Mutating a nanobody against a Brevibacterium excisionase-family protein

The surface this nanobody covers is mostly helical, with exposed aromatic and aliphatic side chains, a short loop beside them and several acidic residues along one stretch. It belongs to an excisionase-family DNA binding domain-containing protein from Brevibacterium.

Target sequence: MSDSPMRPRAYSTTDAAKYLGISRHTLEAWRVQGRGPAYRRLGTGHAARAMYLVEDLDSWIDSLETVGGGR

Starting nanobody: QVQLVESGGGLVQAGGTLKLSCAASGSEVRLVKMAWYRQAPGKQRELVASILLLGGATYADSVKGRFTISKDNAENTLYLRMNSLKPEDTAVYYCKALRLTDEGLLDYWGQGTQVTVSS

Predicted starting complex, target first:
């Protein structure tokens, strides 16, 4: 990946939702429910922002088929 | 709806090379993962290789070093380049795509393409 200057390494909640193909509200709800991709908190207290690392998004997507598999 | 169409299968001698293609048509949706599966007679369907939207790839141990998965995002086409083919690779190869929605996870499967590797 020598020429990918526009690819962020971490996504906001909004951009992560776009990456996954879902609404921001769904991703926020998953976070409250303890579901979905791993995330990091940036900042402190009530103002902390969720940030999604690309590797955490990809790892979570990759894990979605380990149970049951396709036929 | 997304339709997946595989091509590139056929009969090949052991040690040979094939390149499978899977065209995804009718799709403006984000496919977060695409994969090749195969099913040999009398066996369960197994994952061969998968690739994430941003290019991360995973391979079954039995094909590592011999097979390469890739995706052309502009043409929305998935590829599997198969080198050093063995009779054990004989199977129907299926393209699979994964779409995530607010309501759940959707799988799309192609109809399969036969690969036969003779001694």
């Amino acid at each position: 990946m020598s020429d990918s200057p526009m690819r962020p390494r971490a996504y906001s909640t909004t951009d992560a939702a776009k990456y996954l193909g879902i609404s921001r509200h769904t991703l926020e709800a998953w976070r409250v429910q303890g579901r979905g991709p791993a995330y990091r908190r940036l900042g402190t207290g009530h103002a902390a922002r969720a940030m999604y690392l690309v590797e955490d998004l990809d790892s979570w997507i990759d894990s979605l088929e380990t149970v049951g598999g396709g036929r | 709806q997304v339709q997946l169409v595989e091509s590139g299968g056929g009969l090949v001698q052991a040690g040979g090379t094939l390149k499978l293609s899977c065209a995804a048509s009718g799709s403006e949706v984000r496919l977060v993962k695409m994969a090749w599966y195969r099913q040999a007679p009398g066996k369960q369907r197994e994952l061969v290789a998968s690739i994430l939207l941003l290019g991360g790839a995973t391979y079954a141990d039995s094909v590592k070093g011999r097979f390469t998965i890739s995706k052309d995002n502009a043409e929305n086409t998935l590829y599997l380049r198969m080198n050093s083919l063995k009779p054990e690779d004989t199977a129907v190869y299926y393209c699979k795509a994964l779409r995530l929605t607010d309501e759940g996870l959707l799988d799309y499967w192609g109809q399969g393409t036969q690969v036969t590797v003779s001694s």

Numbering is sequential along each chain, with no antibody scheme. All structures and outcomes here are computed by comparing predicted interfaces, and none is measured. Each round mutates the current lead, meaning the best design so far, and is judged against it.

Round 1 is L54S, in CDR2, where the binder's Leu54 rests against target Tyr19 and Val54. The binder bearing L54S is predicted to engage the target more tightly than the starting design does, and becomes the current lead. Ser54 trades those nonpolar contacts for a hydrogen bond to target Asp58. A small hydroxyl probably suits the space beside that carboxylate better than a greasy branch.

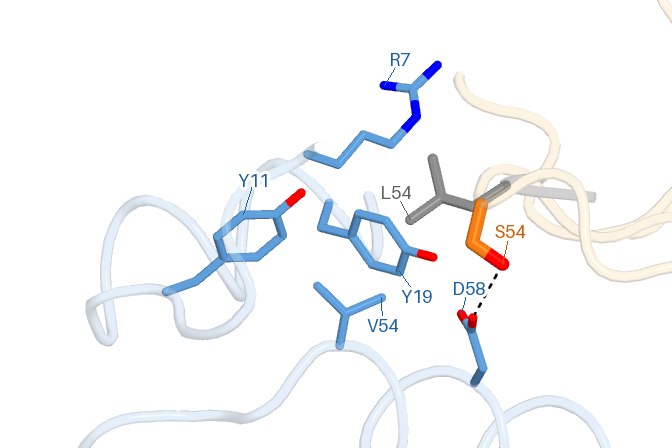
L54S near target Tyr19, Val54 and Asp58, with the old side chain gray, the new one orange and target residues blue. Dashes in these pictures mark polar contacts in a single prediction; the text follows the consensus of the predictions, so the two can differ.

Round 2 is S54E+L100Y+L105R. Ser54 bonds to target Asp58, while in CDR3 Leu100 lies against target Leu20, Ile22, Trp30 and Trp60, and Leu105 against Leu64. The combination leaves the nanobody a far weaker binder in the prediction and is dropped. The model cannot place it reliably, so there are no new contacts to read. Repulsion from Asp58, crowding at 100 and a charge beside Leu64 are all plausible, and cannot be separated.

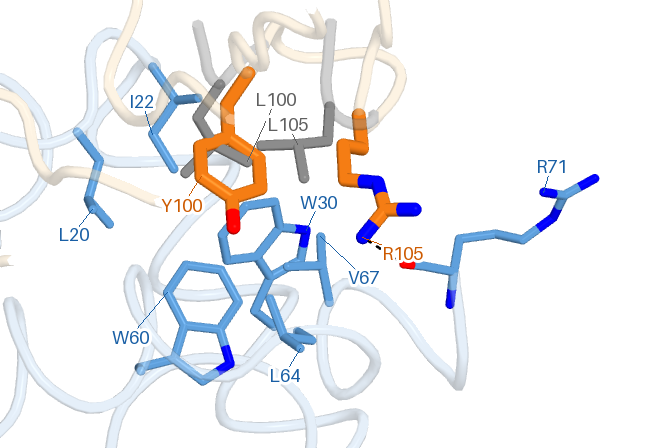
L100Y and L105R near target Leu20, Trp30, Trp60 and Leu64.

Round 3 is L106Y, at a CDR3 leucine with no stable target contact. Introduced into the current lead, it produces a predicted loss in binding and is set aside. The tyrosine makes no lasting contact either, so the interface offers no explanation.

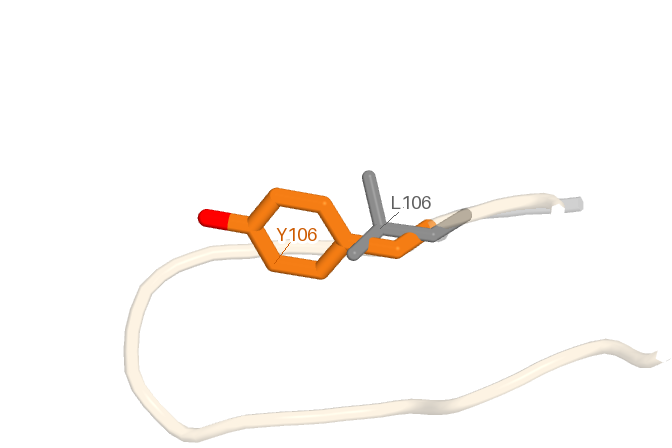
L106Y, with no target residue close enough to draw.

Round 4 is S54N, replacing the serine that bonds to target Asp58. Basically, it pushes predicted binding downward, so serine stays. Asn54 keeps the hydrogen bond and also presses against Asp58. The bond alone is evidently not enough, and the larger amide may fit less comfortably.

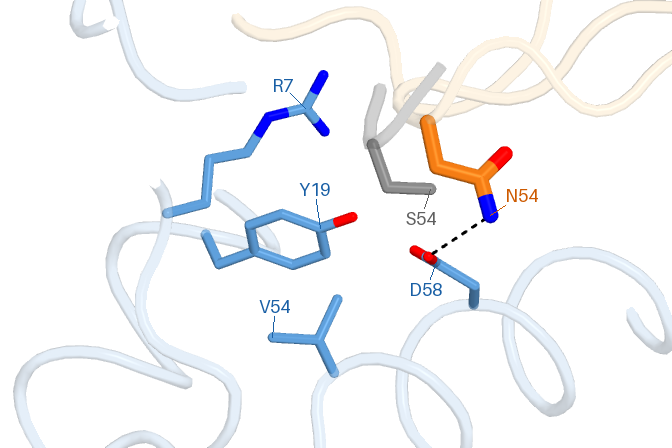
S54N near target Tyr19, Val54 and Asp58.

Round 5 is L105H+D107F, both in CDR3. Leu105 sits on target Leu64, and Asp107 only grazes Thr66. This binder is expected to engage the target more tightly than the current lead does, and takes its place. His105 stays on Leu64 and Phe107 lies against Glu65. Elsewhere, the Ser54 backbone gains a hydrogen bond to target Tyr19, while Leu100 loses Ile22 and Asp102 loses its bond to the Ser23 backbone. Swapping a negative charge near Glu65 for a ring could help, but the credit belongs to the pair.

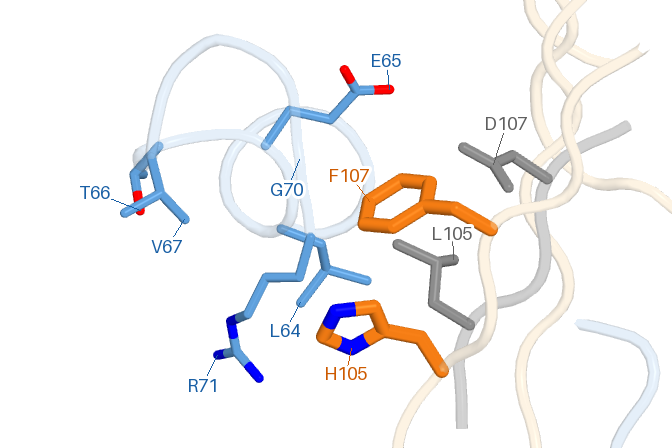
L105H and D107F near target Leu64, Glu65 and Thr66.

Round 6 is L106Y again, with Leu106 still off the target but now between His105 and Phe107. It leaves the nanobody a stronger binder in the model and is carried forward. Tyr106 has no stable contact of its own, though Asp102 picks up hydrogen bonds to the backbone and side chain of target Ser23. Given round 3, the effect seems to depend on the neighbours, perhaps through the shape of CDR3.

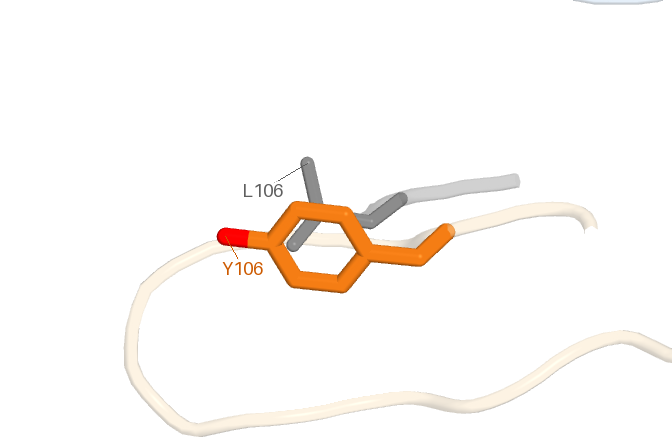
L106Y, with no target residue near enough to show.

Round 7 is R30K+D102Y. In CDR1, Arg30 bonds to the backbone of target Lys18 and leans on Lys18 and Tyr19. Asp102 hydrogen-bonds to target Ser23 and Thr26. The pair produces a computed loss in binding and is not kept. Lys30 retains the backbone bond but now lies against Gly21. Tyr102 rests on Thr26, with backbone hydrogen bonds to target Trp30 and Arg35. These may be poor compensation for a short carboxylate accepting bonds from two hydroxyls, although R30K could contribute.

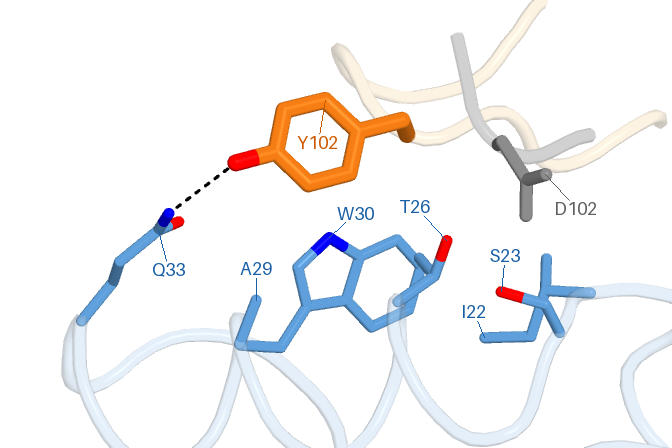
D102Y near target Ser23, Thr26 and Trp30.

Round 8 is T101N, where the CDR3 threonine just brushes target Gly21 and Ile22. Basically, predicted binding goes nowhere, and the lead stands. Asn101 is equally peripheral, which probably explains why exchanging these small polar residues matters so little.

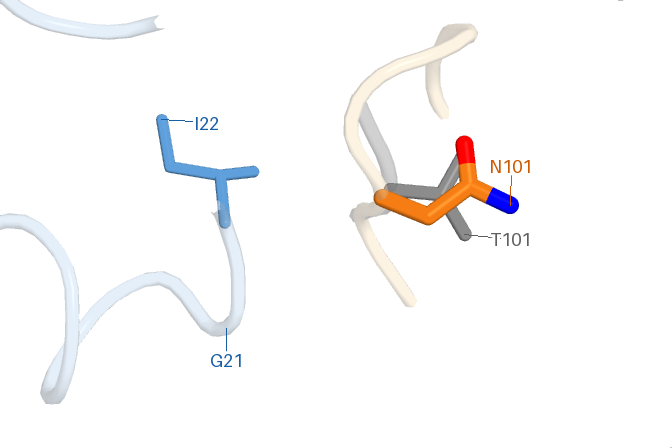
T101N beside target Gly21 and Ile22.

Round 9 is S54W+F107D. Ser54 bonds to target Tyr19 and Asp58, and Phe107 covers Glu65. This binder is predicted to engage the target far less tightly than the current lead does, and is discarded. Trp54 bonds to Tyr19 and Asp58 and lies against both, as well as Val54. However, Asp107 has no stable contact, Leu52 loses target Ile61 and Asp102 loses a bond to Ser23. The indole may wedge CDR2 out of position, and the restored acid may be unwelcome near Glu65. Either way, a well-connected new side chain does not guarantee a better interface.

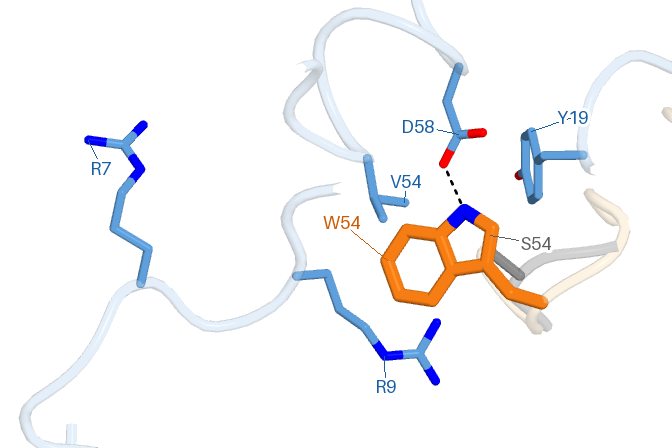
S54W near target Tyr19, Val54 and Asp58.

Round 10 is K33L+L53T+D102E. In CDR1, Lys33 lies on target Ile61 and forms salt bridges with Asp62 and Glu65. Leu53 in CDR2 touches Tyr19, and Asp102 bonds to Ser23 and Thr26. The set leaves the nanobody a weaker binder by prediction, so it is dropped. Leu33 keeps Ile61 but cannot form salt bridges, and Thr53 stays on Tyr19. Glu102 rests on Thr26 and makes a backbone bond to Trp30, giving up the aspartate's bonds. Lost charge pairing and an overlong acid are both reasonable suspects.

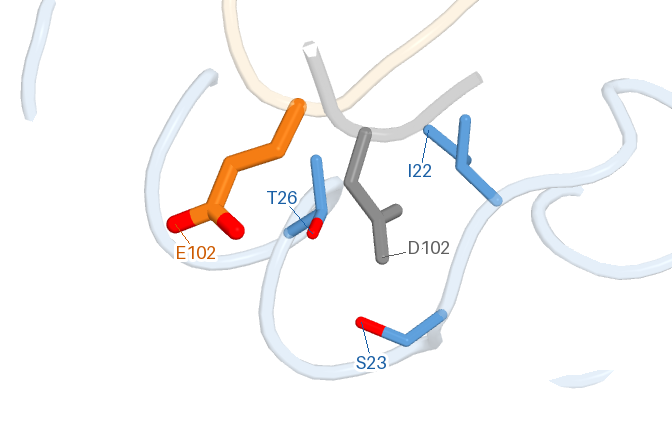
D102E near target Ile22, Ser23 and Thr26.

Round 11 is R30T+L52F+L100I. Arg30 contacts target Lys18 and Tyr19, Leu52 in CDR2 lies on Asp58 and Ile61, and Leu100 on Leu20 and Trp60. Introduced into the current lead, the trio produces a predicted gain in binding and is adopted. Thr30 settles against Gly21, Phe52 extends its position's reach to Asp62, and Ile100 sits on Trp60 and Leu64. Ser54 also nestles against Tyr19, while Asp102 loses a bond to Ser23. Better coverage of the helix carrying Trp60 and Ile61 is a likely reason, though no single mutation can be credited.

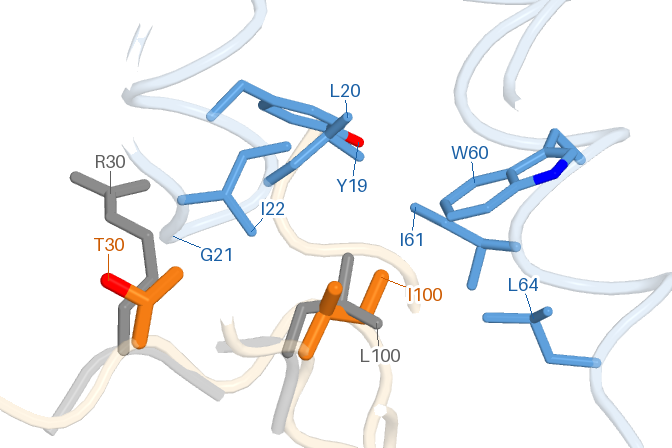
L100I and R30T near target Tyr19, Gly21, Trp60 and Leu64.

Round 12 is T58K, at a CDR2 threonine with no stable target contact. Basically, it moves computed binding neither way and is not retained. Lys58 forms a salt bridge with target Asp62, and His105 and Tyr106 reach the target's tail around Arg71. An exposed salt bridge and contacts with a probably flexible tail may be worth little once lost hydration and mobility are paid for.

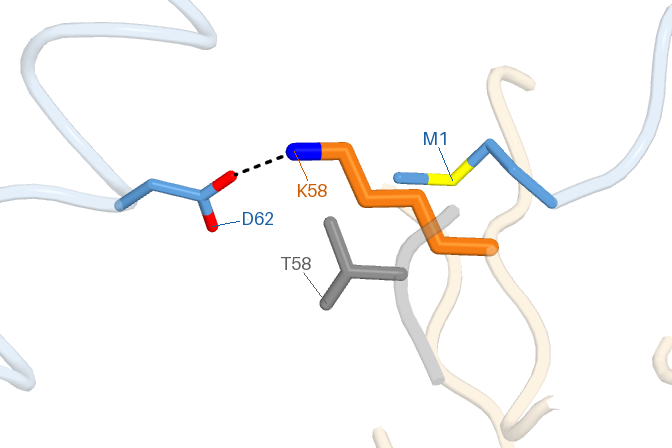
T58K near target Met1 and Asp62.

Round 13 is F52A+I100V. Phe52 spans target Asp58, Ile61 and Asp62, and Ile100 touches Trp60 and Leu64. This binder is modelled as engaging the target less tightly than the current lead does, so both residues stay. Ala52 hardly reaches Asp58 and Val100 keeps only Trp60. Leu98 picks up target Leu64, but Thr30 loses Gly21. Shrinking both side chains probably leaves the helix poorly covered, with each one's share unknown.

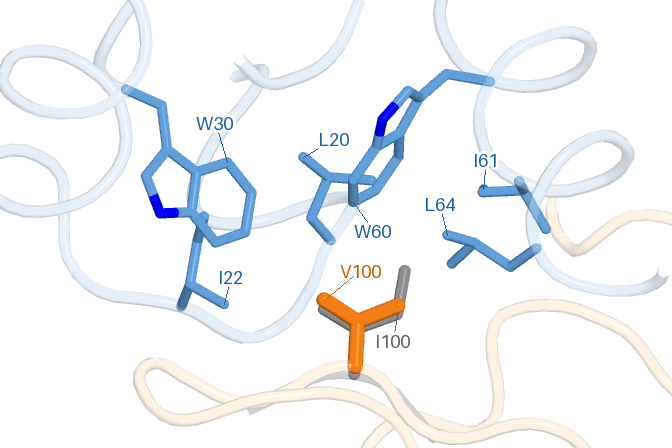
I100V near target Leu20, Trp60 and Leu64.

Round 14 is L53K, replacing the leucine on target Tyr19. It leaves the nanobody about as good a binder in the prediction, and the lead is unchanged. Lys53 still lies on Tyr19 and adds a hydrogen bond to its backbone. The lysine's methylenes seem to stand in for leucine, while the bond may merely replace one to water.

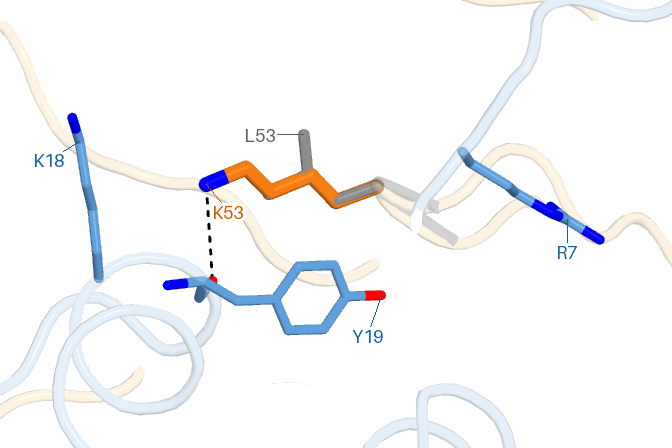
L53K near target Arg7, Lys18 and Tyr19.

Round 15 is L53K+T58K+T101N. Leu53 touches target Tyr19, Thr58 has no stable partner, and Thr101 skims Gly21 and Ile22. Together they produce no real net change in predicted binding and are left out. Each new residue repeats the contacts it makes when tried alone, and Asp102 regains a bond to target Ser23. These individually neutral changes apparently hide no joint benefit.

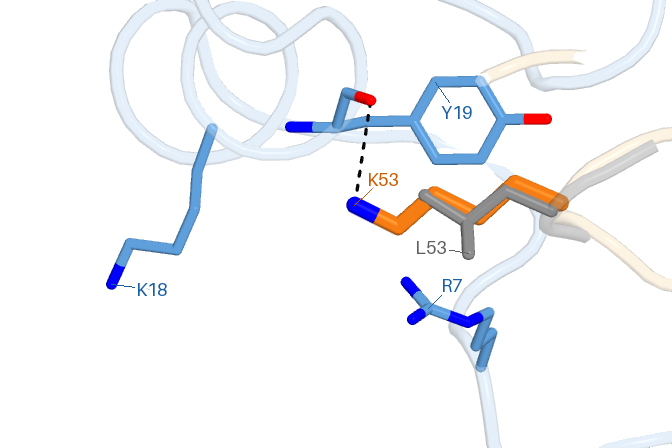
L53K near target Lys18 and Tyr19.

Round 16 is A57T, at a CDR2 alanine that makes no lasting target contact. Basically, expected binding stays level, and alanine remains. Thr57 finds no partner either, so the added hydroxyl and methyl presumably have nothing to act on.

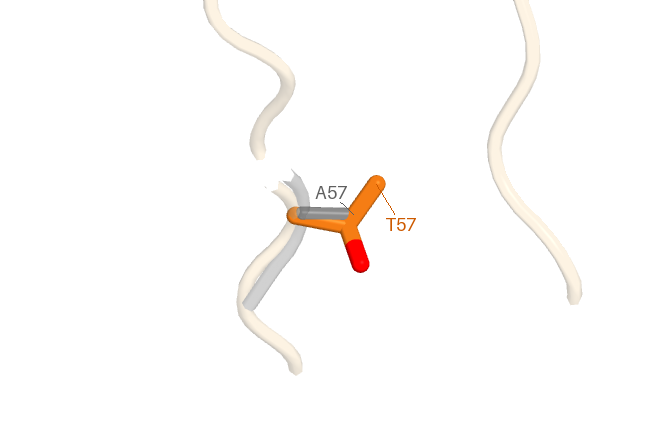
A57T, with no target residue within drawing range.

Round 17 is T101N on the present lead, where Thr101 still only skims target Gly21 and Ile22. This binder is predicted to engage the target about as tightly as the current lead does, and does not replace it. Asn101 remains marginal, which fits the unchanged result. Asp102 regains a bond to Ser23 and Thr30 loses Gly21, with no evident net effect.

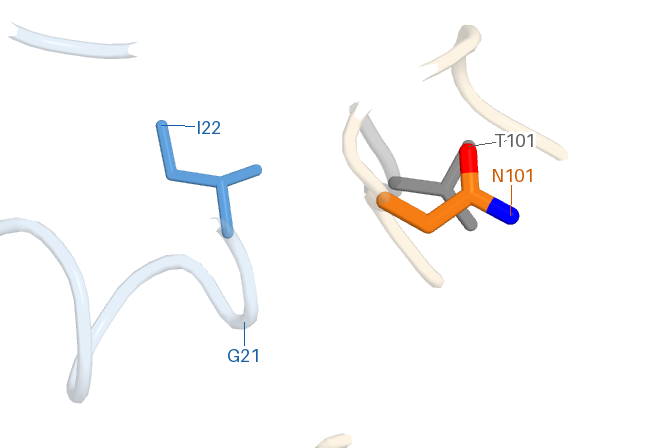
T101N next to target Gly21 and Ile22.

The best design overall comes from round 11 and carries R30T+L52F+L54S+L100I+L105H+L106Y+D107F. Its interface is confidently modelled, and it is predicted to bind far better than the starting nanobody.

Final nanobody: QVQLVESGGGLVQAGGTLKLSCAASGSEVTLVKMAWYRQAPGKQRELVASIFLSGGATYADSVKGRFTISKDNAENTLYLRMNSLKPEDTAVYYCKALRITDEGHYFYWGQGTQVTVSS

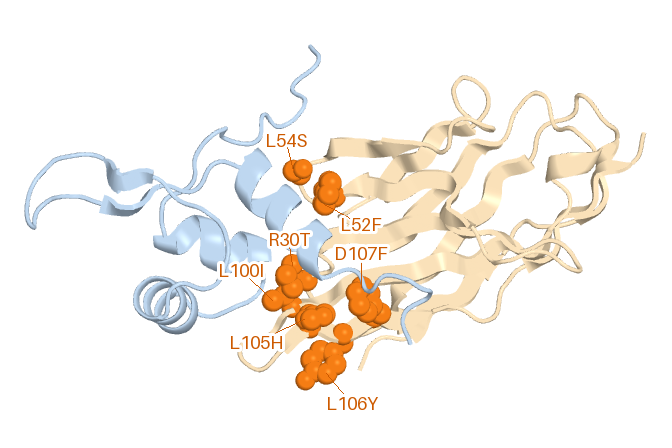
The whole final complex, with the target pale blue, the binder pale orange and side chains that differ from the start as orange spheres.

So what does this target want? The predictions favor nonpolar coverage of its Leu20, Trp60, Ile61 and Leu64, supplied by the binder's Val32, Phe52 and Ile100, with His105 on Leu64 and Phe107 over Glu65. Around that patch they favor Lys33 and Lys96 facing the target's acids, a short aspartate at 102 by Ser23 and Thr26, and Thr30 against Gly21. Apart from the untouched Val32 and Lys96, these positions were only varied in groups, so the individual preferences are inferences. The clearest single preference is a small serine at 54, bonding to target Asp58. Position 53 can meet Tyr19 with leucine or lysine, and Tyr106 helps only in the background containing His105 and Phe107.

The predictions argue against larger residues at 54, and more tentatively against shrinking 52 and 100, putting tyrosine at 100 or arginine at 105, removing the charge at 33, lengthening 102 or restoring an acid at 107. The polar swaps tried at 57, 58 and 101 bring no predicted gain, even when one adds a salt bridge.